We are looking at the DUF6794 domain-containing protein from unclassified Variovorax, and at a 64-residue minibinder designed against it.

Target sequence: MTPPTTLEEAVSKARTLVSADDKDALRTLSLAEAGWRLHMTLGHQLRGEFGLWTAGAEALFNDINAKMPHRLAVDGDTASAALIDALWHDARSRA
Starting binder: QSFYEIIDEYVKHPNFQKYFEEGYFFFSFREDNGGSEKVYVKDKKGKTITFEEFIELIKEVIKQ

The two are predicted to dock like this:
């Protein structure tokens, strides 16, 4: 999949990667519980699919940092955690 | 009691949940080759904190 360069693009593409179980987790669990549960599954998938450990991810990191002042994307781990945060908010805003 | 068991308990605590939503901690994950996996906790500036530092902060958070 083509790596996203904006937060909005990343959330949109990440929706196609979220399983039914993960979507349910994002809608029903607290962010702390969802973040903990999903860091090994969805987080791992996001790091791979979006190339979050590659130099190509820098544009996305910059956009995350501009739009999510409560999070900081400085590497593949923190970026995927920030994206799960964004997905959690997105899932609840659509409910 | 392992680090993982402690986190399993704390993510259910309302004070921890609020703190986490405000961005005070990230769960971060590093894949080691061969299946050895380590979870890190990072503060709101992305700096890795020790398990001992994390526990001290949680104790203060859940007292409230």
């Amino acid at each position: 999949m083509t790596p996203p360069t904006t937060l909005e693009e990343a959330v949109s593409k990440a929706r196609t990667l979220v399983s039914a179980d993960d979507k349910d987790a994002l809608r029903t669990l607290s962010l702390a519980e969802a973040g903990w549960r999903l860091h090994m599954t969805l987080g791992h998938q996001l790091r791979g699919e979006f190339g979050l450990w590659t130099a190509g991810a820098e544009a996305l990191f910059n956009d995350i940092n501009a739009k999510m002042p409560h999070r900081l994307a400085v590497d593949g781990d923190t970026a995927s955690a920030a994206l799960i945060d964004a997905l959690w908010h997105d899932a609840r805003s659509r409910a | 009691q392992s680090f993982y068991e402690i986190i399993d308990e704390y993510v259910k605590h309302p004070n921890f949940q609020k703190y986490f939503e405000e961005g005070y901690f990230f769960f971060s994950f590093r894949e080691d080759n061969g299946g050895s996996e380590k979870v890190y906790v990072k503060d709101k500036k992305g700096k890795t904190i020790t398990f001992e530092e994390f526990i001290e902060l949680i104790k203060e958070v859940i007292k409230q």

Everything I show you, structures and binding effects alike, comes out of computation; none of it has been measured.

Step 1: F26W/S28D/E31H

The starting design is our first incumbent. Three mutations go in together, all in the binder. Phe26, on the first strand, packs on the target's Arg71, Leu72 and Thr78. Ser28, further along that strand, packs on the target's Asp77. Glu31, in the loop that follows, hydrogen-bonds to the target's His44. We swap in a larger aromatic, an acid and a histidine.

Predicted effect on affinity, F26W/S28D/E31H: detrimental. The incumbent stays.

In the model, Trp26 keeps Arg71 and Leu72 but loses Thr78, and His31 no longer holds on to the target. Asp28 now sits near two target acids, Asp75 and Asp77. That like charge is a plausible part of the problem, though with three changes at once we can't assign the blame.

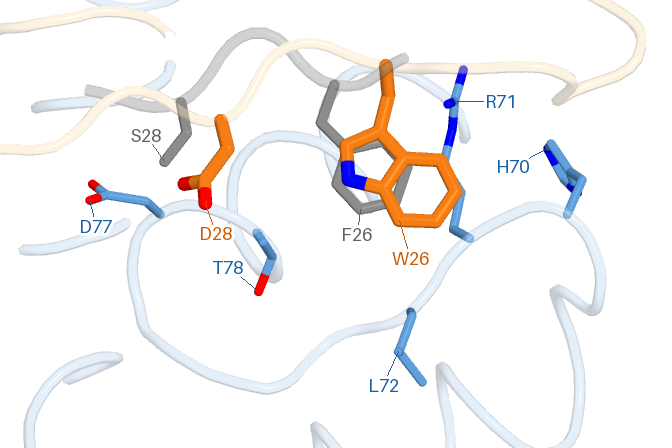
Close-up of F26W and S28D near the target's His70, Arg71, Leu72, Asp77 and Thr78, with the old side chains in gray, the new ones in orange and the target's residues in blue. Throughout, dashed lines are the polar contacts of just the one model drawn; the text counts only contacts that most of the models share.

Step 2: F20Y/F26Y

Back to the starting design, and two phenylalanines each gain a hydroxyl. Phe20, on the second helix, packs on the target's Leu31 and Ala32, while its backbone hydrogen-bonds to Arg71. Phe26 sits where we just left it, against Arg71, Leu72 and Thr78.

Seemingly, the F20Y/F26Y variant's predicted affinity for the target, compared with that of the incumbent, is higher. It becomes the new incumbent.

Tyr20 keeps every contact Phe20 had. Tyr26 still packs on Arg71 and Thr78, adds Ala81, and its side chain now hydrogen-bonds to the backbone of Leu72. My inference is that a tyrosine at 26 stays aromatic while giving the target a polar partner, but the two mutations arrive together, so the gain belongs to the pair.

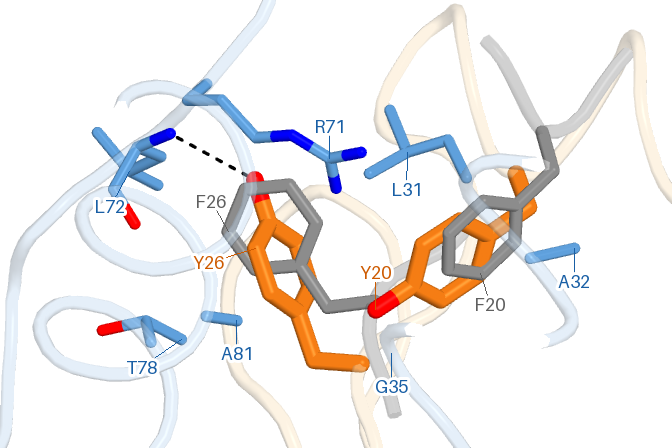
Close-up of F20Y and F26Y near the target's Leu31, Ala32, Gly35, Arg71, Leu72, Thr78 and Ala81.

Step 3: S28A/F29E/T50S

Now three more mutations. In the incumbent, Ser28 hydrogen-bonds to the target's Asp77 and packs on it. Phe29, next along the strand, packs on the target's Met40. Thr50 lies in a loop away from the interface. We try alanine, glutamate and serine.

As far as binding the target goes, S28A/F29E/T50S is predicted to be beneficial, so all three mutations are carried forward.

Ala28 gives up the hydrogen bond but still packs on Asp77. Glu29 does much more than Phe29 did: it packs on Met40, His44 and Arg47, forms a salt bridge with Arg47 and a hydrogen bond with His44, and its backbone bonds to Asp77. Ser50 touches nothing on the target, as before. The likely reason is charge, an acid placed beside a basic arginine, although no variant here tests Glu29 alone.

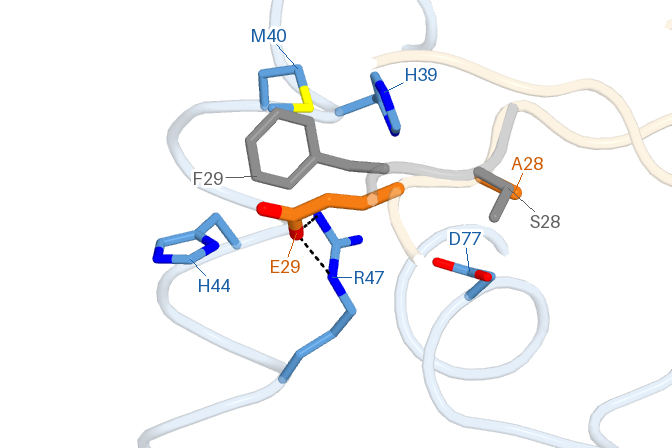
Close-up of S28A and F29E near the target's His39, Met40, His44, Arg47 and Asp77.

Step 4: V11I

A single mutation this time. Val11, on the first helix, packs on the target's Glu33 and Trp36. Isoleucine is the same kind of side chain, one carbon larger.

As a variant of the incumbent, V11I is predicted to be a stronger binder of the target. Ile11 joins the incumbent.

It packs on Ala32 as well as Glu33 and Trp36. Nearby, the binder's Lys12 picks up a salt bridge with Glu33, while a few packing contacts elsewhere drop away. Since this mutation stands alone, the predicted gain is its own, and the extra greasy bulk against Ala32 and Trp36 probably contributes.

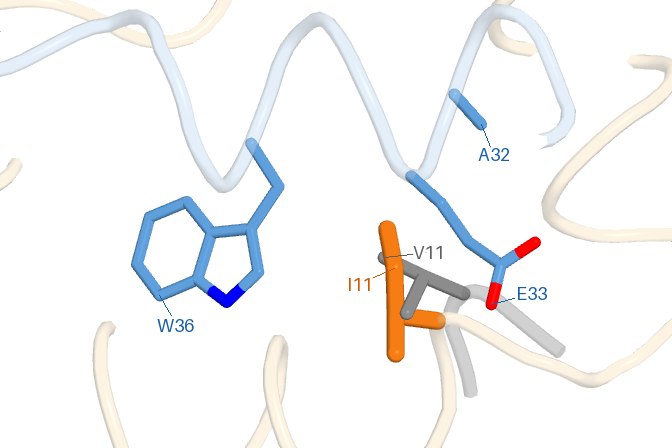
Close-up of V11I near the target's Ala32, Glu33 and Trp36.

Step 5: Q17F

Gln17 is on the second helix. It hydrogen-bonds to the target's Ser30 and packs on Ala32. We replace it with phenylalanine.

With Q17F in place, predicted binding falls, and by a large margin. Gln17 stays.

What's instructive is that Phe17 does not lack contacts: it packs on Ser30, Ala32 and Glu33. What it cannot do is hydrogen-bond to Ser30 through its side chain. The backbone bond from Glu29 to His39 disappears too. I would infer that this spot wants a polar side chain more than it wants a bulky aromatic one.

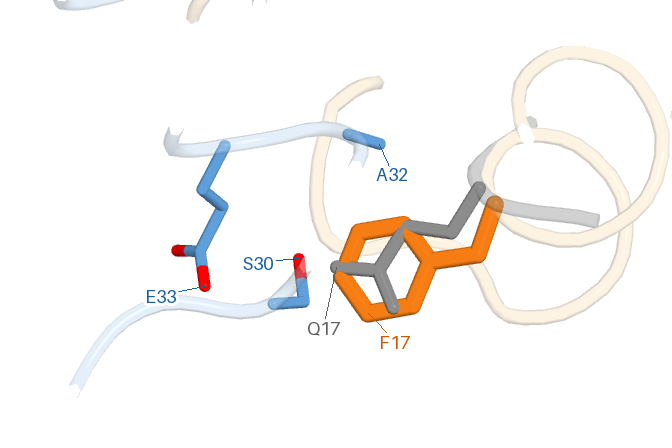
Close-up of Q17F near the target's Ser30, Ala32 and Glu33.

Step 6: Q17G/Y26F/V39A

Here are three mutations that each trim something. Gln17 has its Ser30 hydrogen bond and its Ala32 packing. Tyr26 packs on Arg71, Thr78 and Ala81, and bonds to the backbone of Leu72. Val39, on the second strand, packs on Trp36 of the target.

Predicted effect on affinity, Q17G/Y26F/V39A: strongly detrimental. The incumbent is unchanged.

Gly17 has only a marginal contact with Ala32. Phe26 leaves its old neighbors and grazes Trp36 instead. Ala39 still packs on Trp36. The lost polar groups at 17 and 26 are the natural suspects, since neither glycine nor phenylalanine has a side chain that can hydrogen-bond, but the step doesn't separate them.

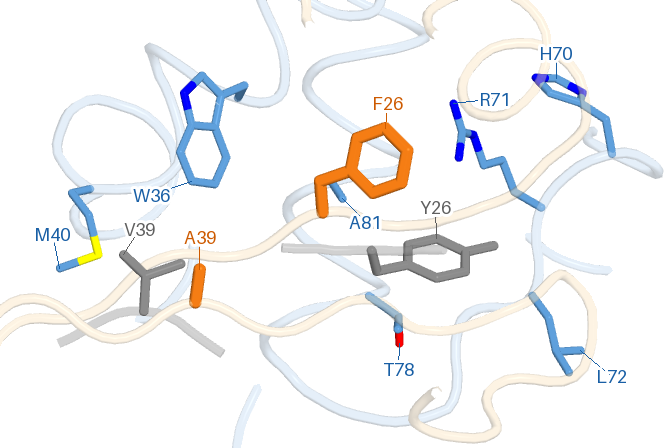
Close-up of Y26F and V39A near the target's Trp36, Met40, His70, Arg71, Leu72, Thr78 and Ala81.

Step 7: E31K

Glu31 again, on its own. In the current incumbent it no longer bonds to His44; instead it sits near the target's Asp77, acid near acid. Lysine reverses the charge.

Seemingly, the E31K variant's predicted affinity for the target, compared with that of the incumbent, is about the same. We keep Glu31.

Lys31 turns up packed on the target's Trp53. So relieving the like charge and gaining a new neighbor buys nothing visible in the prediction. Perhaps this loop position simply carries little weight; the contacts alone don't settle it.

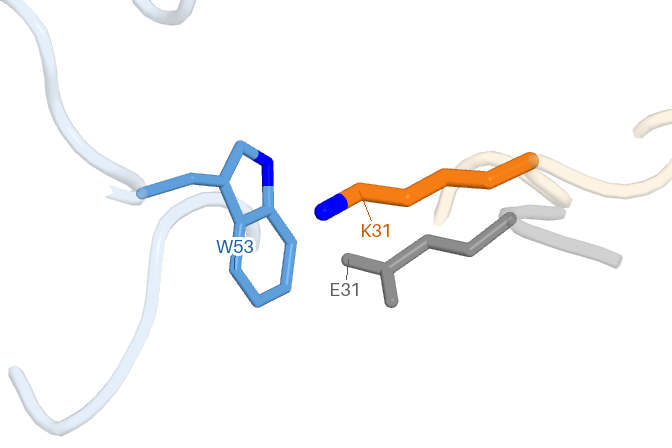
Close-up of E31K near the target's Trp53.

Step 8: Y4F/I11T/E29R

Two positions on the first helix and one on the first strand. Tyr4 packs on the target's Trp36. Ile11 packs on Ala32, Glu33 and Trp36. Glu29 has its salt bridge with Arg47, its hydrogen bond with His44, and backbone bonds to His39 and Asp77.

As far as binding the target goes, Y4F/I11T/E29R is predicted to be detrimental, and heavily so. None of it is kept.

Phe4 and Thr11 touch the same target residues as their predecessors. Arg29 is where the picture changes: it packs on Trp36, His39 and Met40, and its contacts with His44 and Arg47 are gone. Putting a positive charge where an acid had paired with Arg47 is a likely cost, though the other two mutations may share in it.

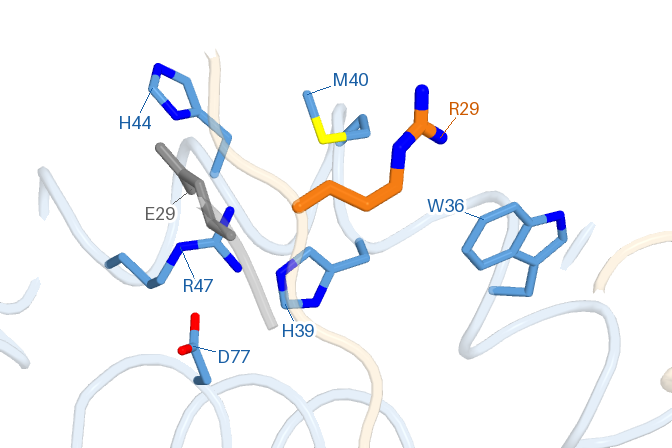
Close-up of E29R near the target's Trp36, His39, Met40, His44, Arg47 and Asp77.

Step 9: D8E/R30S

Asp8, on the first helix, hydrogen-bonds to the target's Trp36. Arg30, in the loop after the first strand, has no lasting contact with the target. We lengthen the acid and shrink the arginine to serine.

As a variant of the incumbent, D8E/R30S is predicted to be an equally effective binder of the target, or close to it. The incumbent stays.

Glu8 keeps the hydrogen bond to Trp36, and Ser30 is as idle as Arg30 was. An acid of either length seems able to serve at position 8, which fits the level result.

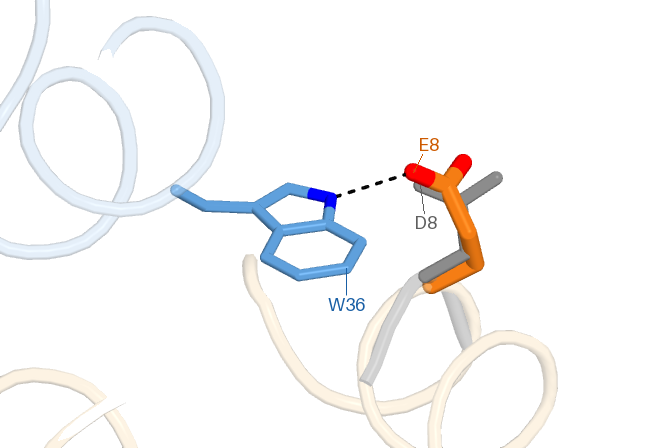
Close-up of D8E near the target's Trp36.

Step 10: E22V/V39I/G46H

Glu22, on the second helix, only brushes the target's His70. Val39 packs on Trp36. Gly46, in a loop, lies at the fringe of Val74, Asp75 and Thr78. All three residues get a new side chain: valine, isoleucine and histidine.

With E22V/V39I/G46H in place, predicted binding falls a long way. The incumbent holds.

Val22 still just brushes His70. Ile39 loses Trp36, and His46 reaches no further than the edge of Leu72. Elsewhere, Lys12 loses its salt bridge with Glu33. One possibility is that the added bulk at 39 and 46 disturbs the fit, but the three mutations can't be told apart.

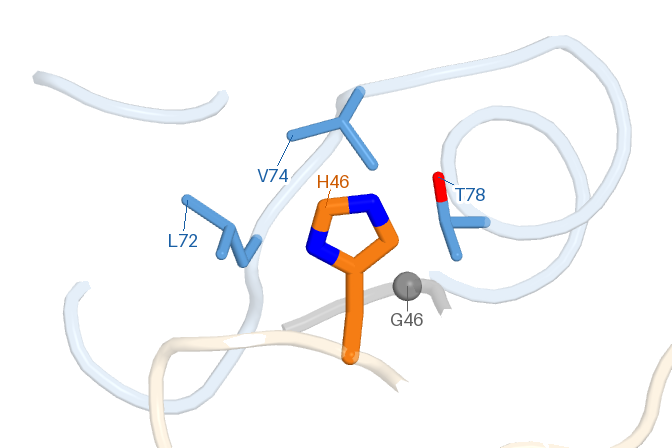
Close-up of G46H near the target's Leu72, Val74 and Thr78.

Step 11: Y20D

One mutation, on the second helix. Tyr20 packs on the target's Leu31 and Ala32, and its backbone hydrogen-bonds to Arg71. Aspartate is smaller, charged and not aromatic.

Predicted effect on affinity, Y20D: detrimental, with a large drop. Tyr20 stays.

Here the model can't place the binder on the target with any confidence, so there are no new contacts to trust. The simplest inference is that a charged side chain is a poor substitute for an aromatic one facing leucine and alanine.

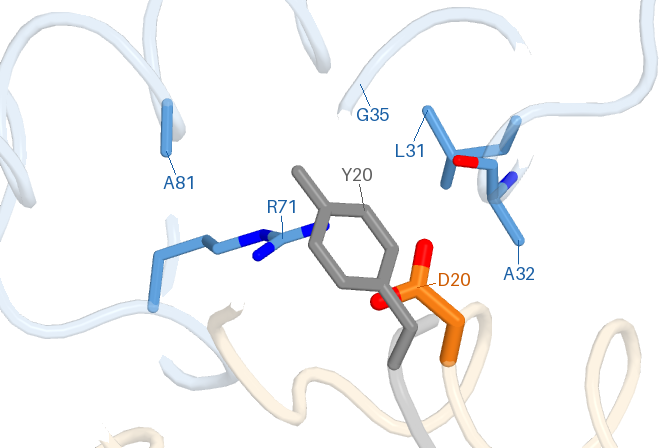
Close-up of Y20D near the target's Leu31, Ala32, Gly35, Arg71 and Ala81.

Step 12: E31V/K42F/G46N

Glu31 sits near Asp77, like charge by like charge. Lys42, on the second strand, forms salt bridges with the target's Asp75 and Asp77. Gly46 lies at the edge of Val74, Asp75 and Thr78. They become valine, phenylalanine and asparagine.

Seemingly, the E31V/K42F/G46N variant's predicted affinity for the target, compared with that of the incumbent, is much lower. We discard it.

Val31 and Phe42 make no lasting contact, while Asn46 packs on Leu72. Tyr26 also loses Arg71, Ala81 and its bond to Leu72. Phenylalanine has no charge to offer two acids, so losing Lys42 is a reasonable suspect, but only a suspect in a triple change.

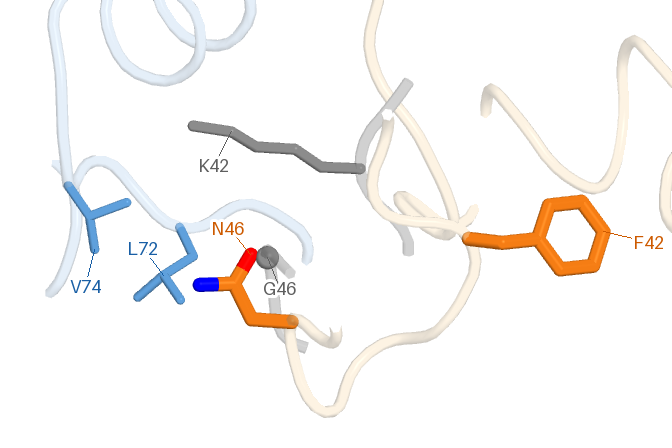
Close-up of K42F and G46N near the target's Leu72 and Val74, with the old binder laid onto the new pose.

Step 13: D8E

We have met this mutation before, alongside R30S. Now it comes alone. Asp8 hydrogen-bonds to the target's Trp36.

As far as binding the target goes, D8E is predicted to be neutral, near enough. Asp8 remains.

Glu8 makes the same hydrogen bond to Trp36. Both side chains carry the same charge and differ by one carbon in length, so the likely reading is that the acid matters here more than its reach.

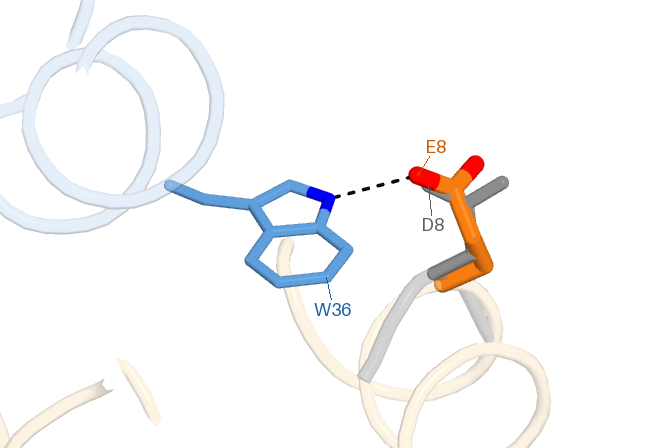
Close-up of D8E, tested alone, near the target's Trp36.

Step 14: F27S/E29N/K38L

Phe27, on the first strand, packs on the target's Gly35, Trp36 and His39. Glu29 has its network around His44 and Arg47. Lys38, in a loop, skims Met40. In go serine, asparagine and leucine.

As a variant of the incumbent, F27S/E29N/K38L is predicted to be a much weaker binder of the target. The incumbent stands.

Ser27 still reaches Trp36 and His39 but not Gly35. Asn29 retains Met40 and the backbone bond to His39, and loses His44, Arg47 and Asp77. Leu38 touches nothing. An aromatic and a charge disappear together, and either loss could plausibly hurt.

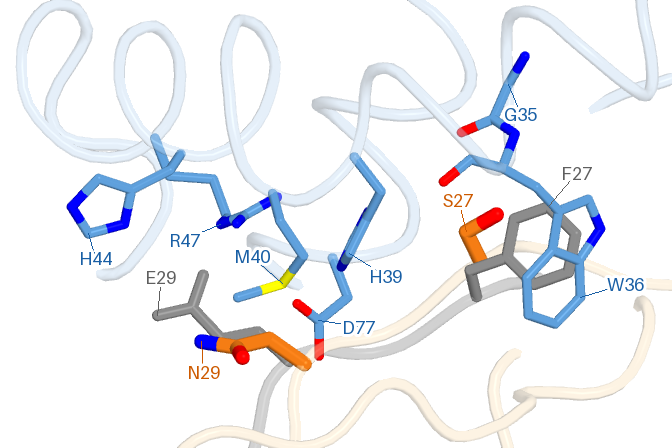
Close-up of F27S and E29N near the target's Gly35, Trp36, His39, Met40, His44, Arg47 and Asp77.

Step 15: V61I

Val61 is on the third helix, out of the target's reach. Isoleucine adds one carbon.

With V61I in place, predicted binding stays roughly level. Val61 is kept.

Ile61 doesn't meet the target either. A small change between similar side chains, away from the interface, gives little reason to expect a shift.

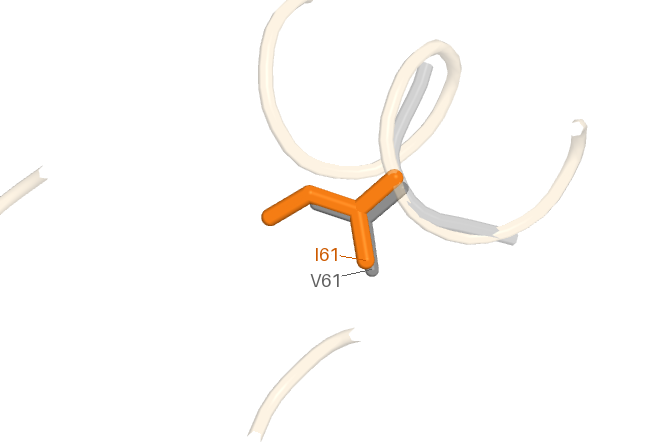
Close-up of V61I, with no target residue near enough to be drawn.

Step 16: E22N/K45L

Glu22 only skirts the target's His70, and Lys45, in a loop, only skirts Leu72 and Val74. We try asparagine and leucine.

Predicted effect on affinity, E22N/K45L: none to speak of. The incumbent keeps its place.

Asn22 and Leu45 have the same slight contacts as the residues they replace. Both sit at the rim, which probably explains why a loss of charge at each goes unnoticed.

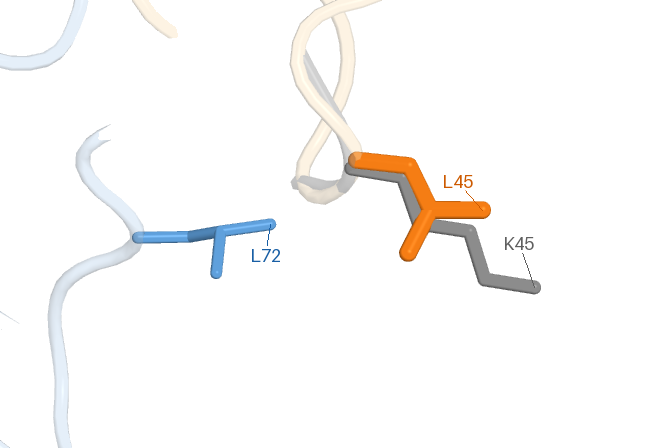
Close-up of K45L near the target's Leu72.

So the overall best is the design that came out of step 4, carrying V11I, F20Y, F26Y, S28A, F29E and T50S. Its predicted improvement over the starting design is large.

Final binder: QSFYEIIDEYIKHPNFQKYYEEGYFYFAEREDNGGSEKVYVKDKKGKTISFEEFIELIKEVIKQ

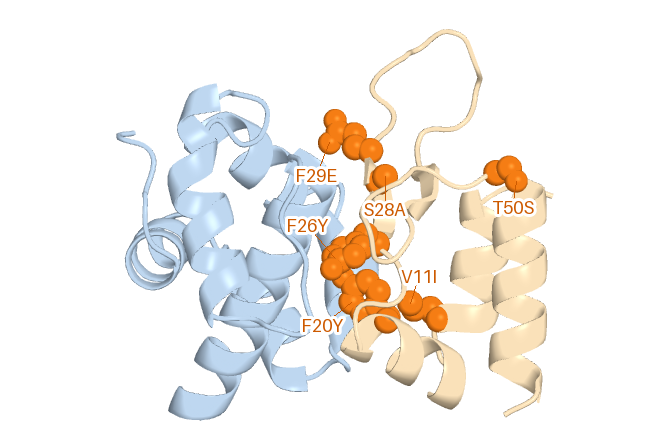
The whole final complex, with the target in pale blue, the binder in pale orange and the side chains that differ from the start as orange spheres.

What this target wants from a binder

The predictions favor a greasy first helix over the target's Trp36: Tyr4, Ile7 and Ile11, with isoleucine preferred to valine at 11. Position 8 wants an acid, and either length will do. On the second helix, 17 wants glutamine, which can bond to Ser30; phenylalanine there is predicted to be costly by itself. Position 20 wants an aromatic, and aspartate is the thing to avoid.

On the first strand, tyrosine is the favored choice at 26, and glutamate at 29, facing His44 and Arg47. The evidence for both comes from combined mutations, so hold it a little loosely. The same goes for keeping Phe27 against Trp36, Val39 beside it, and Lys42 near Asp75 and Asp77. Be wary of adding acids near those two aspartates, or a positive charge near Arg47. The rim is more forgiving: E31K alone, and E22N with K45L, leave the prediction about where it was.